Fitting a Minibinder to the Helical Surface of TherJR_2372

A protein surface that mixes hydrocarbon side chains with charged and polar groups poses a problem for any binder, which must cover the greasy parts without stranding polar atoms away from water. The target here, the UPF0291 protein TherJR_2372 from Bacillota, presents such a surface to a 90-residue minibinder. All structures and binding outcomes described here are computed, not measured.

Target sequence: MIDRDLIDRINYLAWKKKQEGLTAEEAEEQKKLRDIYLRNIRQQVKASLDALKQAQQGQHKNKEHGHGCNCHHCKN

Starting binder: QNELNISEIIKIIKAFLKKVKEAMKKGGGGAKYFIAALIKLILAPARKSGNSEAAKIAEELIEHVERIDVYDEEEQEELLDVFEDVLEEQ

Here is the predicted structure of the unmutated complex.
Amino acid sequence: MIDRDLIDRINYLAWKKKQEGLTAEEAEEQKKLRDIYLRNIRQQVKASLDALKQAQQGQHKNKEHGHGCNCHHCKN
Amino acid sequence: QNELNISEIIKIIKAFLKKVKEAMKKGGGGAKYFIAALIKLILAPARKSGNSEAAKIAEELIEHVERIDVYDEEEQEELLDVFEDVLEEQ
């Protein structure tokens, strides 16, 4: 989950970098904050795509009931 | 049938991502709008599935991404790399 305070700080540091540059401490903070929010974005995008797959599969699950049957040789 | 299956939806998202990356390479000033649209497209199902925290974060991300195009091209490229990575995992 990405915190709003995190996004606001990232925006501020990005803006400041272009206006006057960052101190070494601010550049380290920017890097850390970007890493955190990129990981959260990755998780959220993946979760959204997984939700799309589940919603679509759930609607067609009865038609494609044989998905488990298709893998019968592997497990059943 | 009037419904797209999940495979077709993912193809549409991937095709849109390619267009965004091409627009950024050409130096078009509209890259942030494509990124925002991409985030909306990806996050819409989570928003409708009742995941209100993800929806709130998505709105904040869209707002942030619209500002990134003005300030930091490196951040825009990193965001696109994340999207490409996740879409390729699908």
């Amino acid at each position: 989950m990405i915190d709003r305070d995190l996004i606001d700080r990232i925006n501020y540091l990005a803006w400041k970098k272009k206006q006057e540059g960052l101190t070494a401490e601010e550049a380290e903070e920017q890097k850390k904050l970007r890493d955190i929010y990129l990981r959260n974005i990755r998780q959220q995008v993946k979760a959204s795509l997984d939700a799309l797959k589940q919603a679509q599969q759930g609607q067609h699950k009865n038609k494609e009931h044989g998905h488990g049957c298709n893998c019968h040789h592997c497990k059943n | 049938q009037n419904e797209l299956n999940i495979s077709e939806i993912i193809k549409i998202i991937k095709a849109f991502l390619k267009k965004v990356k091409e627009a950024m390479k050409k130096g078009g000033g509209g890259a942030k709008y494509f990124i925002a649209a991409l985030i909306k497209l990806i996050l819409a199902p989570a928003r409708k599935s009742g995941n209100s925290e993800a929806a709130k974060i998505a709105e904040e991300l869209i707002e942030h991404v619209e500002r990134i195009d003005v300030y930091d091209e490196e951040e825009q490229e990193e965001l696109l790399d994340v999207f490409e990575d996740v879409l390729e995992e699908q």

Each variant is made from the best design so far, called the parent, and compared with it. Residues belong to the binder unless identified as the target's. The starting design cannot be placed reliably on the target, so its residues have no contacts to report.

The first variant, K56R, exchanges one positive side chain for another in helix 3. It is predicted to leave the design about as good a binder, and the parent stays. The binding orientation remains uncertain.

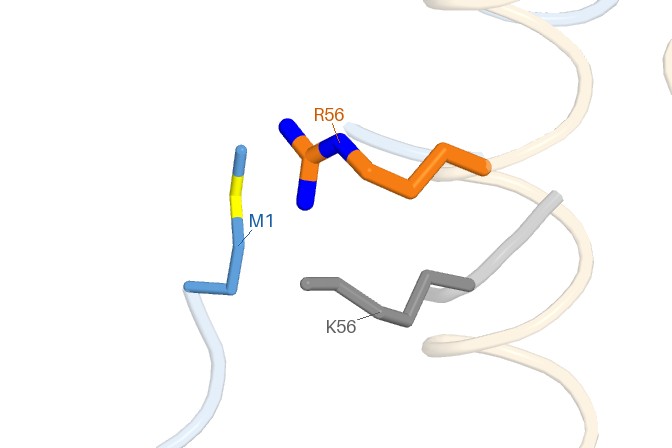
K56R near target M1, with the old binder overlaid on the new pose, the old side chain gray, the new one orange and target residues blue. The close-ups each come from a single predicted structure, whose polar contacts are dashed; the discussion ignores those that don't recur across predictions.

L79E+V86Q replaces two hydrophobic residues of helix 4 with polar ones. After these substitutions, the binder is expected to lose affinity, so neither is kept. Removing hydrophobic surface may be the cause, but there is no dependable complex to check.

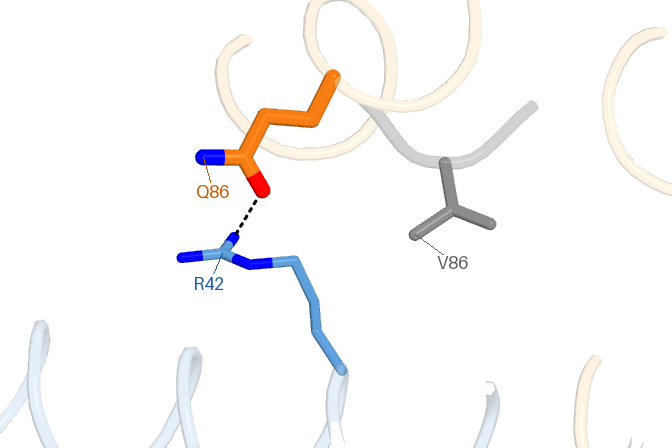
V86Q near target R42, with the old binder overlaid on the new pose.

E3L+H64Y alters the N-terminal loop and puts a phenol ring on helix 3. In the model it binds about as well as the parent, which stays. L3 finds no lasting partner, while Y64 lies against target I2, I7, Y37 and I41, apparently to little advantage.

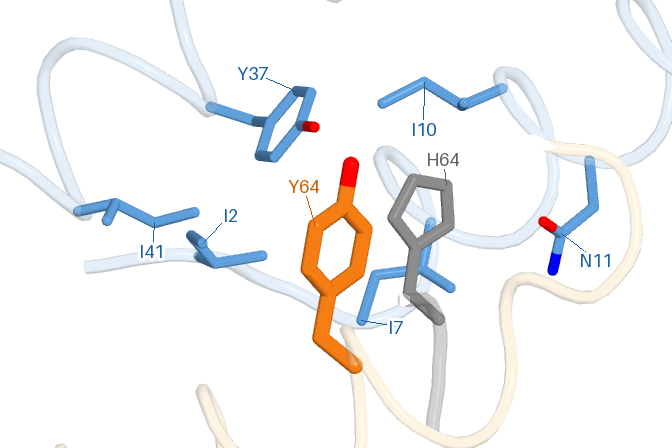
H64Y with target I2, I7, I10, N11, Y37 and I41.

Q1S shortens the N-terminal side chain. It seems not to matter for predicted binding and is dropped. S1 makes no persistent contact with the target, which may explain the indifference.

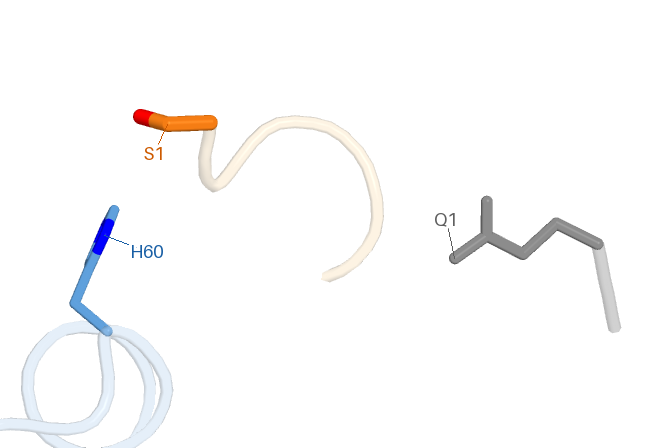
Q1S near target H60, with the old binder overlaid on the new pose.

E3Q+L4E+I42M+Q90E changes charges near both termini and places methionine in helix 2. The predicted outcome is a loss of affinity, and the parent stands. No reliable complex emerges, and the loss cannot be assigned to one substitution.

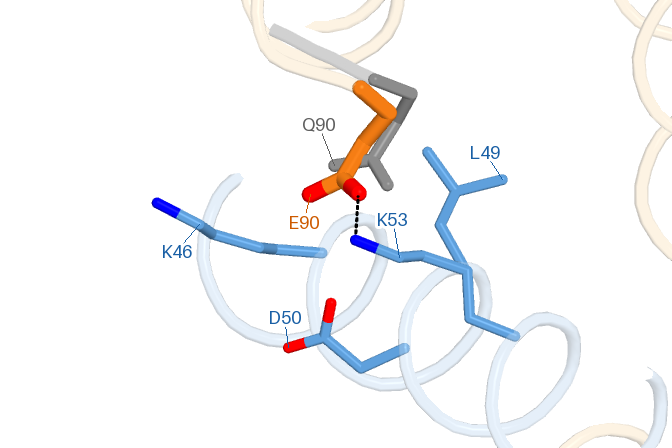
Q90E with target K46, L49, D50 and K53.

Y71V trades an aromatic loop residue for a small branched one. The calculations find it roughly neutral toward complex formation, and it is not retained. V71 only grazes target A14, probably too lightly to matter.

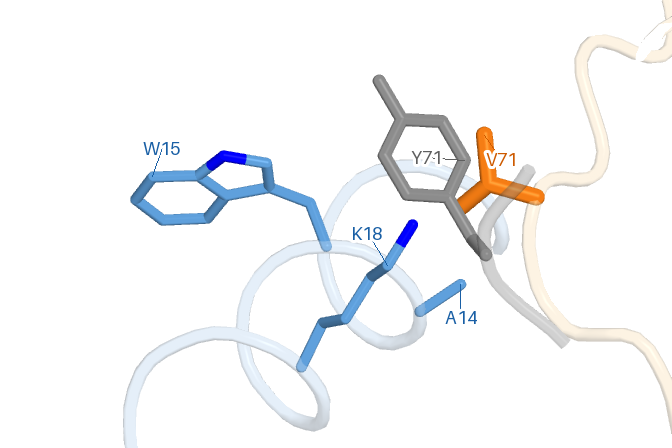
Y71V with target A14, W15 and K18.

I6G+K56R removes a side chain from helix 1 and repeats the arginine substitution. The result is predicted to be an equally good binder, leaving the parent in place. G6 just reaches target L52 and Q56, and R56 has no regular partner.

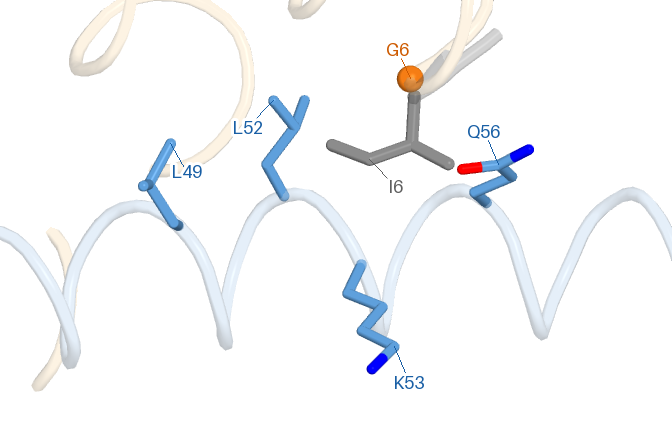
I6G with target L49, L52, K53 and Q56.

D72S+V86L removes a loop charge and enlarges a hydrophobic residue in helix 4. Computed affinity is on a par with the parent's, so neither is adopted. L86 rests against target R42, V45 and K46, whereas S72 does not engage the target consistently.

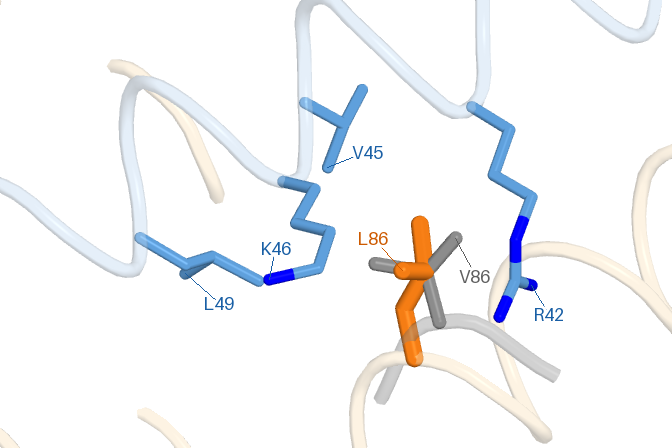
V86L with target R42, V45, K46 and L49.

H64D replaces an imidazole in helix 3 with a short acidic side chain. This variant is predicted to bind far better and becomes the parent. D64 nestles against target M1 and I2 and forms hydrogen bonds to the backbone of target I2 and to target Q44, plus a backbone-mediated one with target Y37. Backbone NH groups near a chain terminus often lack partners, and a compact carboxylate accepts hydrogen bonds well. It plausibly anchors the binder by linking the target's N-terminus to a neighboring helix.

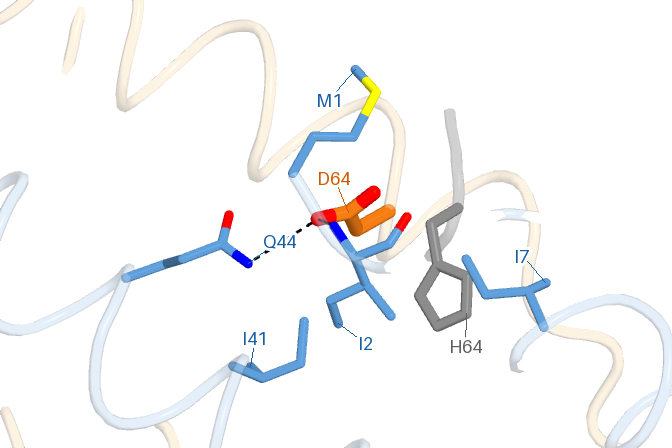
H64D with target M1, I2, I7, I41 and Q44, the old binder overlaid on the new pose.

P45I+A46Y+I57Q+D64I changes that aspartate and three other residues. In the parent, P45 touches target L52, A46 skims it, and I57 lies on target A47 and S48. The combination seems to hurt predicted binding severely and is discarded. The binder no longer has a dependable orientation. Losing the D64 hydrogen bonds is a likely contributor, though the effects cannot be separated.

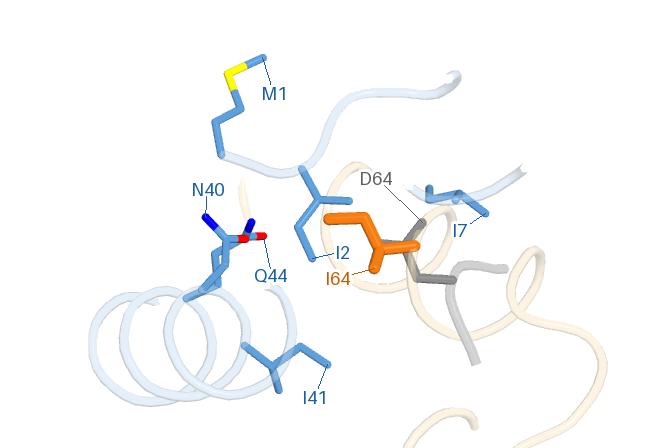
D64I with target M1, I2, I7, N40, I41 and Q44.

N5S+R67A shortens N5, which brushes target Q56, and R67, which lies against target R4 and I7 from helix 3. The prediction is a gain of affinity, and both substitutions are carried forward. A67 keeps the contact with target I7 and a backbone hydrogen bond with target N11, while S5 still only brushes its neighbor. Elsewhere, E89 gains a salt bridge to target R42. Relief of repulsion between two arginines is the likeliest explanation, although R67A is not tested alone.

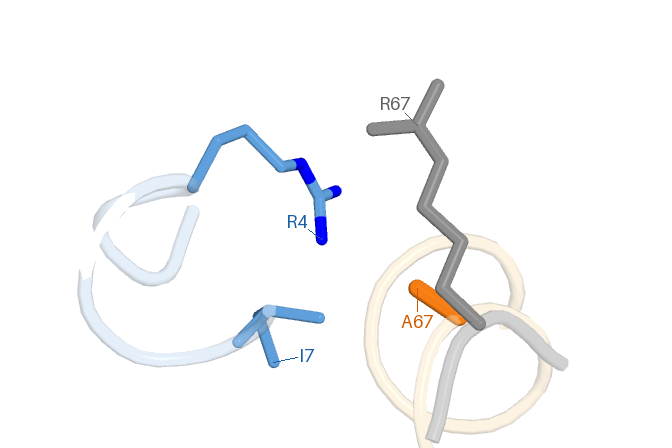
R67A with target R4 and I7.

E75L replaces a helix 4 glutamate that touches target R34 and forms a salt bridge with it. The calculations indicate that leucine favors complex formation, and this variant becomes the parent. L75 fits against target R34, Y37 and L38, and E74 takes up salt bridges with target K17 and R34. In the nearby loop, D72 trades its bridge to target K17 for contact with target A14, while I68 and Y71 lose their packing on target I10 and A14, respectively. The gain probably comes from covering hydrophobic surface while a neighbor takes over the charge pairing.

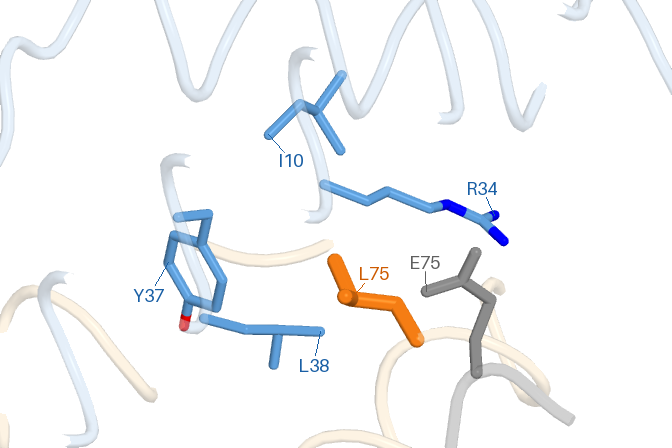
E75L with target I10, R34, Y37 and L38.

D64E+L79S lengthens the hydrogen-bonded aspartate by one methylene and replaces a leucine resting on target L38 and I41. It leaves a much weaker binder in the model and is rejected. E64 only grazes target Q44, and S79 scarcely reaches target Y37, L38 and I41. The binder shifts, gaining some contacts but losing others, including that of I42 with target L49. Negative charge at position 64 appears insufficient to hold the arrangement, although the missing leucine could account for much of the loss.

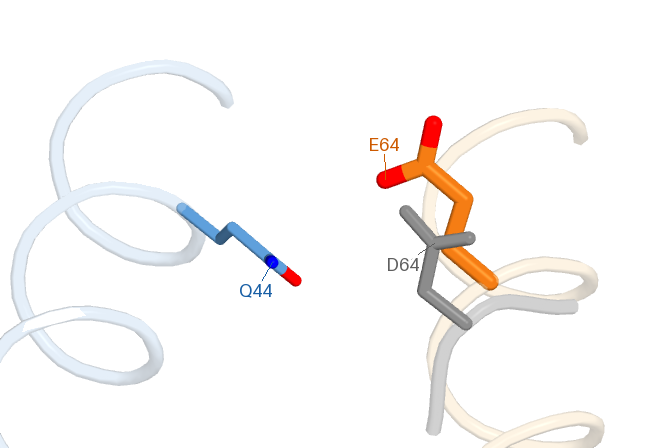
D64E near target Q44, with the old binder overlaid on the new pose.

D64F alone puts an aromatic ring where aspartate meets target M1, I2, Y37 and Q44. The binder is then expected to lose affinity, so aspartate stays. F64 contacts target I2, I7, Y37 and I41 and keeps the backbone hydrogen bond with target Y37. However, the bonds to target I2 and Q44 vanish, and E60 and E63 let go of target M1. As with tyrosine earlier, aromatic packing seems worth less here than well-placed hydrogen bonds.

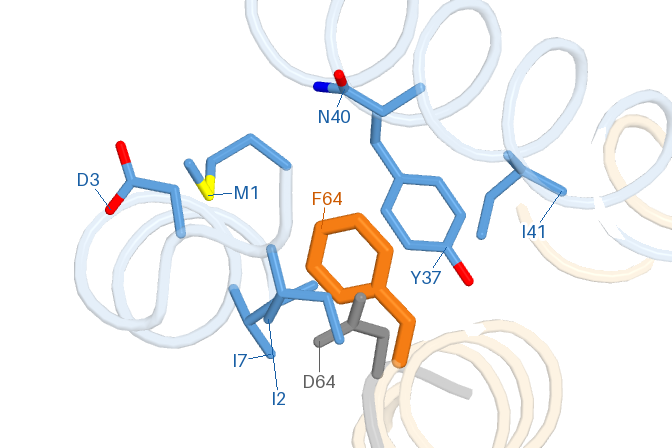
D64F with target M1, I2, D3, I7, Y37, N40 and I41.

L4P+S49A changes two residues that lightly touch target Q56 and A55, respectively. The variant is modelled to bind about as well as the parent and is set aside. Both contacts stay marginal. I42 gains contact with target S48 and E89 pairs with target R42, without evident net benefit.

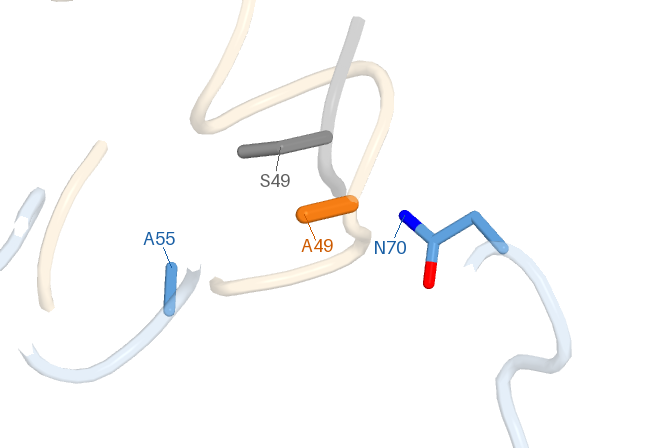
S49A with target A55 and N70.

I6F+A36I+L41T+V70R changes I6, which lies against target L52, K53 and Q56, and three residues without stable target contacts. The set seems to help predicted binding, and all four substitutions enter the parent. F6 covers target L49, L52 and K53 and retains a backbone hydrogen bond with target Q56, while the other three remain unengaged. L4 gains a backbone hydrogen bond with target Q56, I9 meets target L52, and E53 meets target A51. Contacts of V86 with target R42 and Q90 with target K53 are lost. The larger ring may suit this leucine patch, but indirect effects of the other substitutions cannot be excluded.

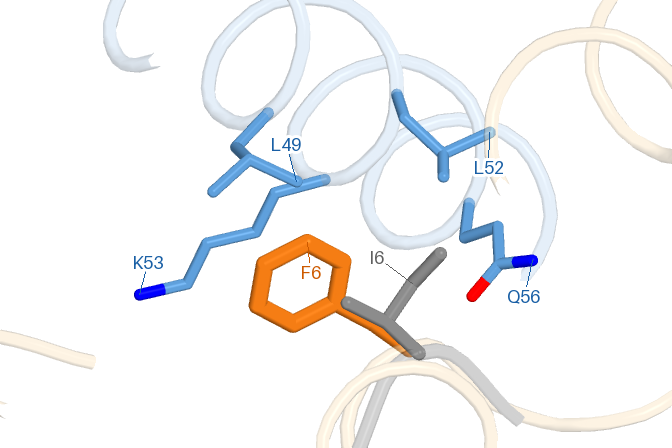
I6F with target L49, L52, K53 and Q56.

P45M+I57T+D64M+I68Y acts on a parent in which P45 has no persistent contact, I57 touches target Q44, A47 and S48, and I68 touches target Y37. D64 by now adds a salt bridge with target R4 to its hydrogen bonds. The predicted outcome is a large loss of affinity, and the parent is kept. M64 contacts target I2 and I41, but of the polar links only the backbone bond with target Y37 survives. T57 loses target A47, and Y68 makes only glancing contacts. The dismantled aspartate network is again a probable cause, though not an isolated one.

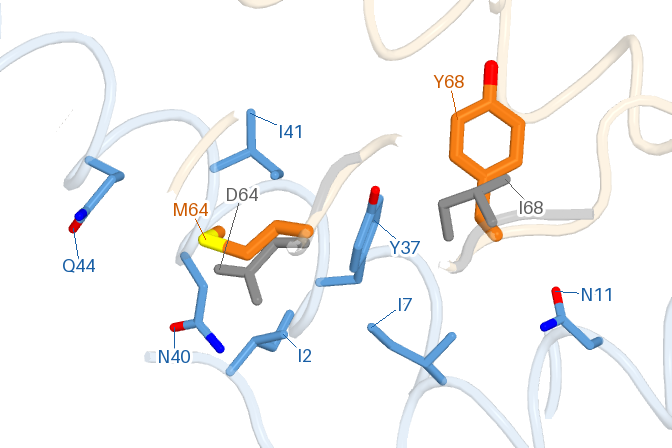
D64M+I68Y with target I2, I7, N11, Y37, N40, I41 and Q44.

The best design overall carries N5S+I6F+A36I+L41T+H64D+R67A+V70R+E75L. It is predicted to bind far better than the starting design, through a confidently modelled interface.

Final binder: QNELSFSEIIKIIKAFLKKVKEAMKKGGGGAKYFIIALIKTILAPARKSGNSEAAKIAEELIEDVEAIDRYDEELQEELLDVFEDVLEEQ

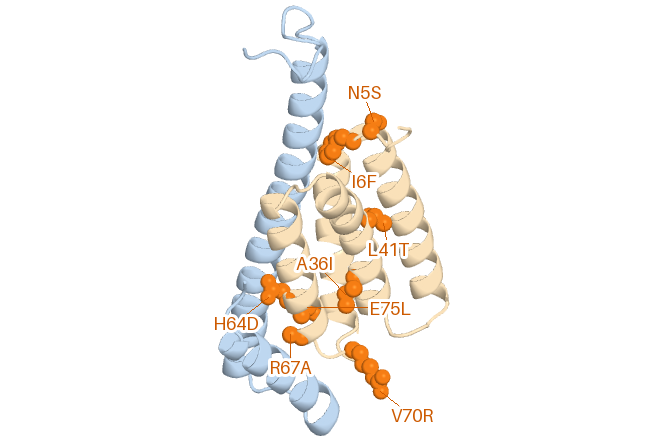
The final complex, with the target pale blue, the binder pale orange and side chains that differ from the start as orange spheres.

Against this target, the predictions most clearly favor aspartate at binder position 64, where it can reach the target's N-terminal backbone and target Q44 and R4. They also favor hydrophobic coverage along the target helix running from R34 to K53, with leucine at position 75 and, less certainly, phenylalanine at position 6. Between these, I57, L61, L79, V82, F83 and V86 supply nonpolar packing. Acidic residues border this strip in the model: E74 and E78 pair with target R34, E74 also with target K17, D85 with target R42, and E89 with target K46.

The predictions argue against replacing D64, since every variant that does so fares worse. With less certainty, because the substitutions come in groups, they disfavor polar residues at positions 57 and 79, and prefer a small neutral side chain at position 67 to a positive charge beside target R4.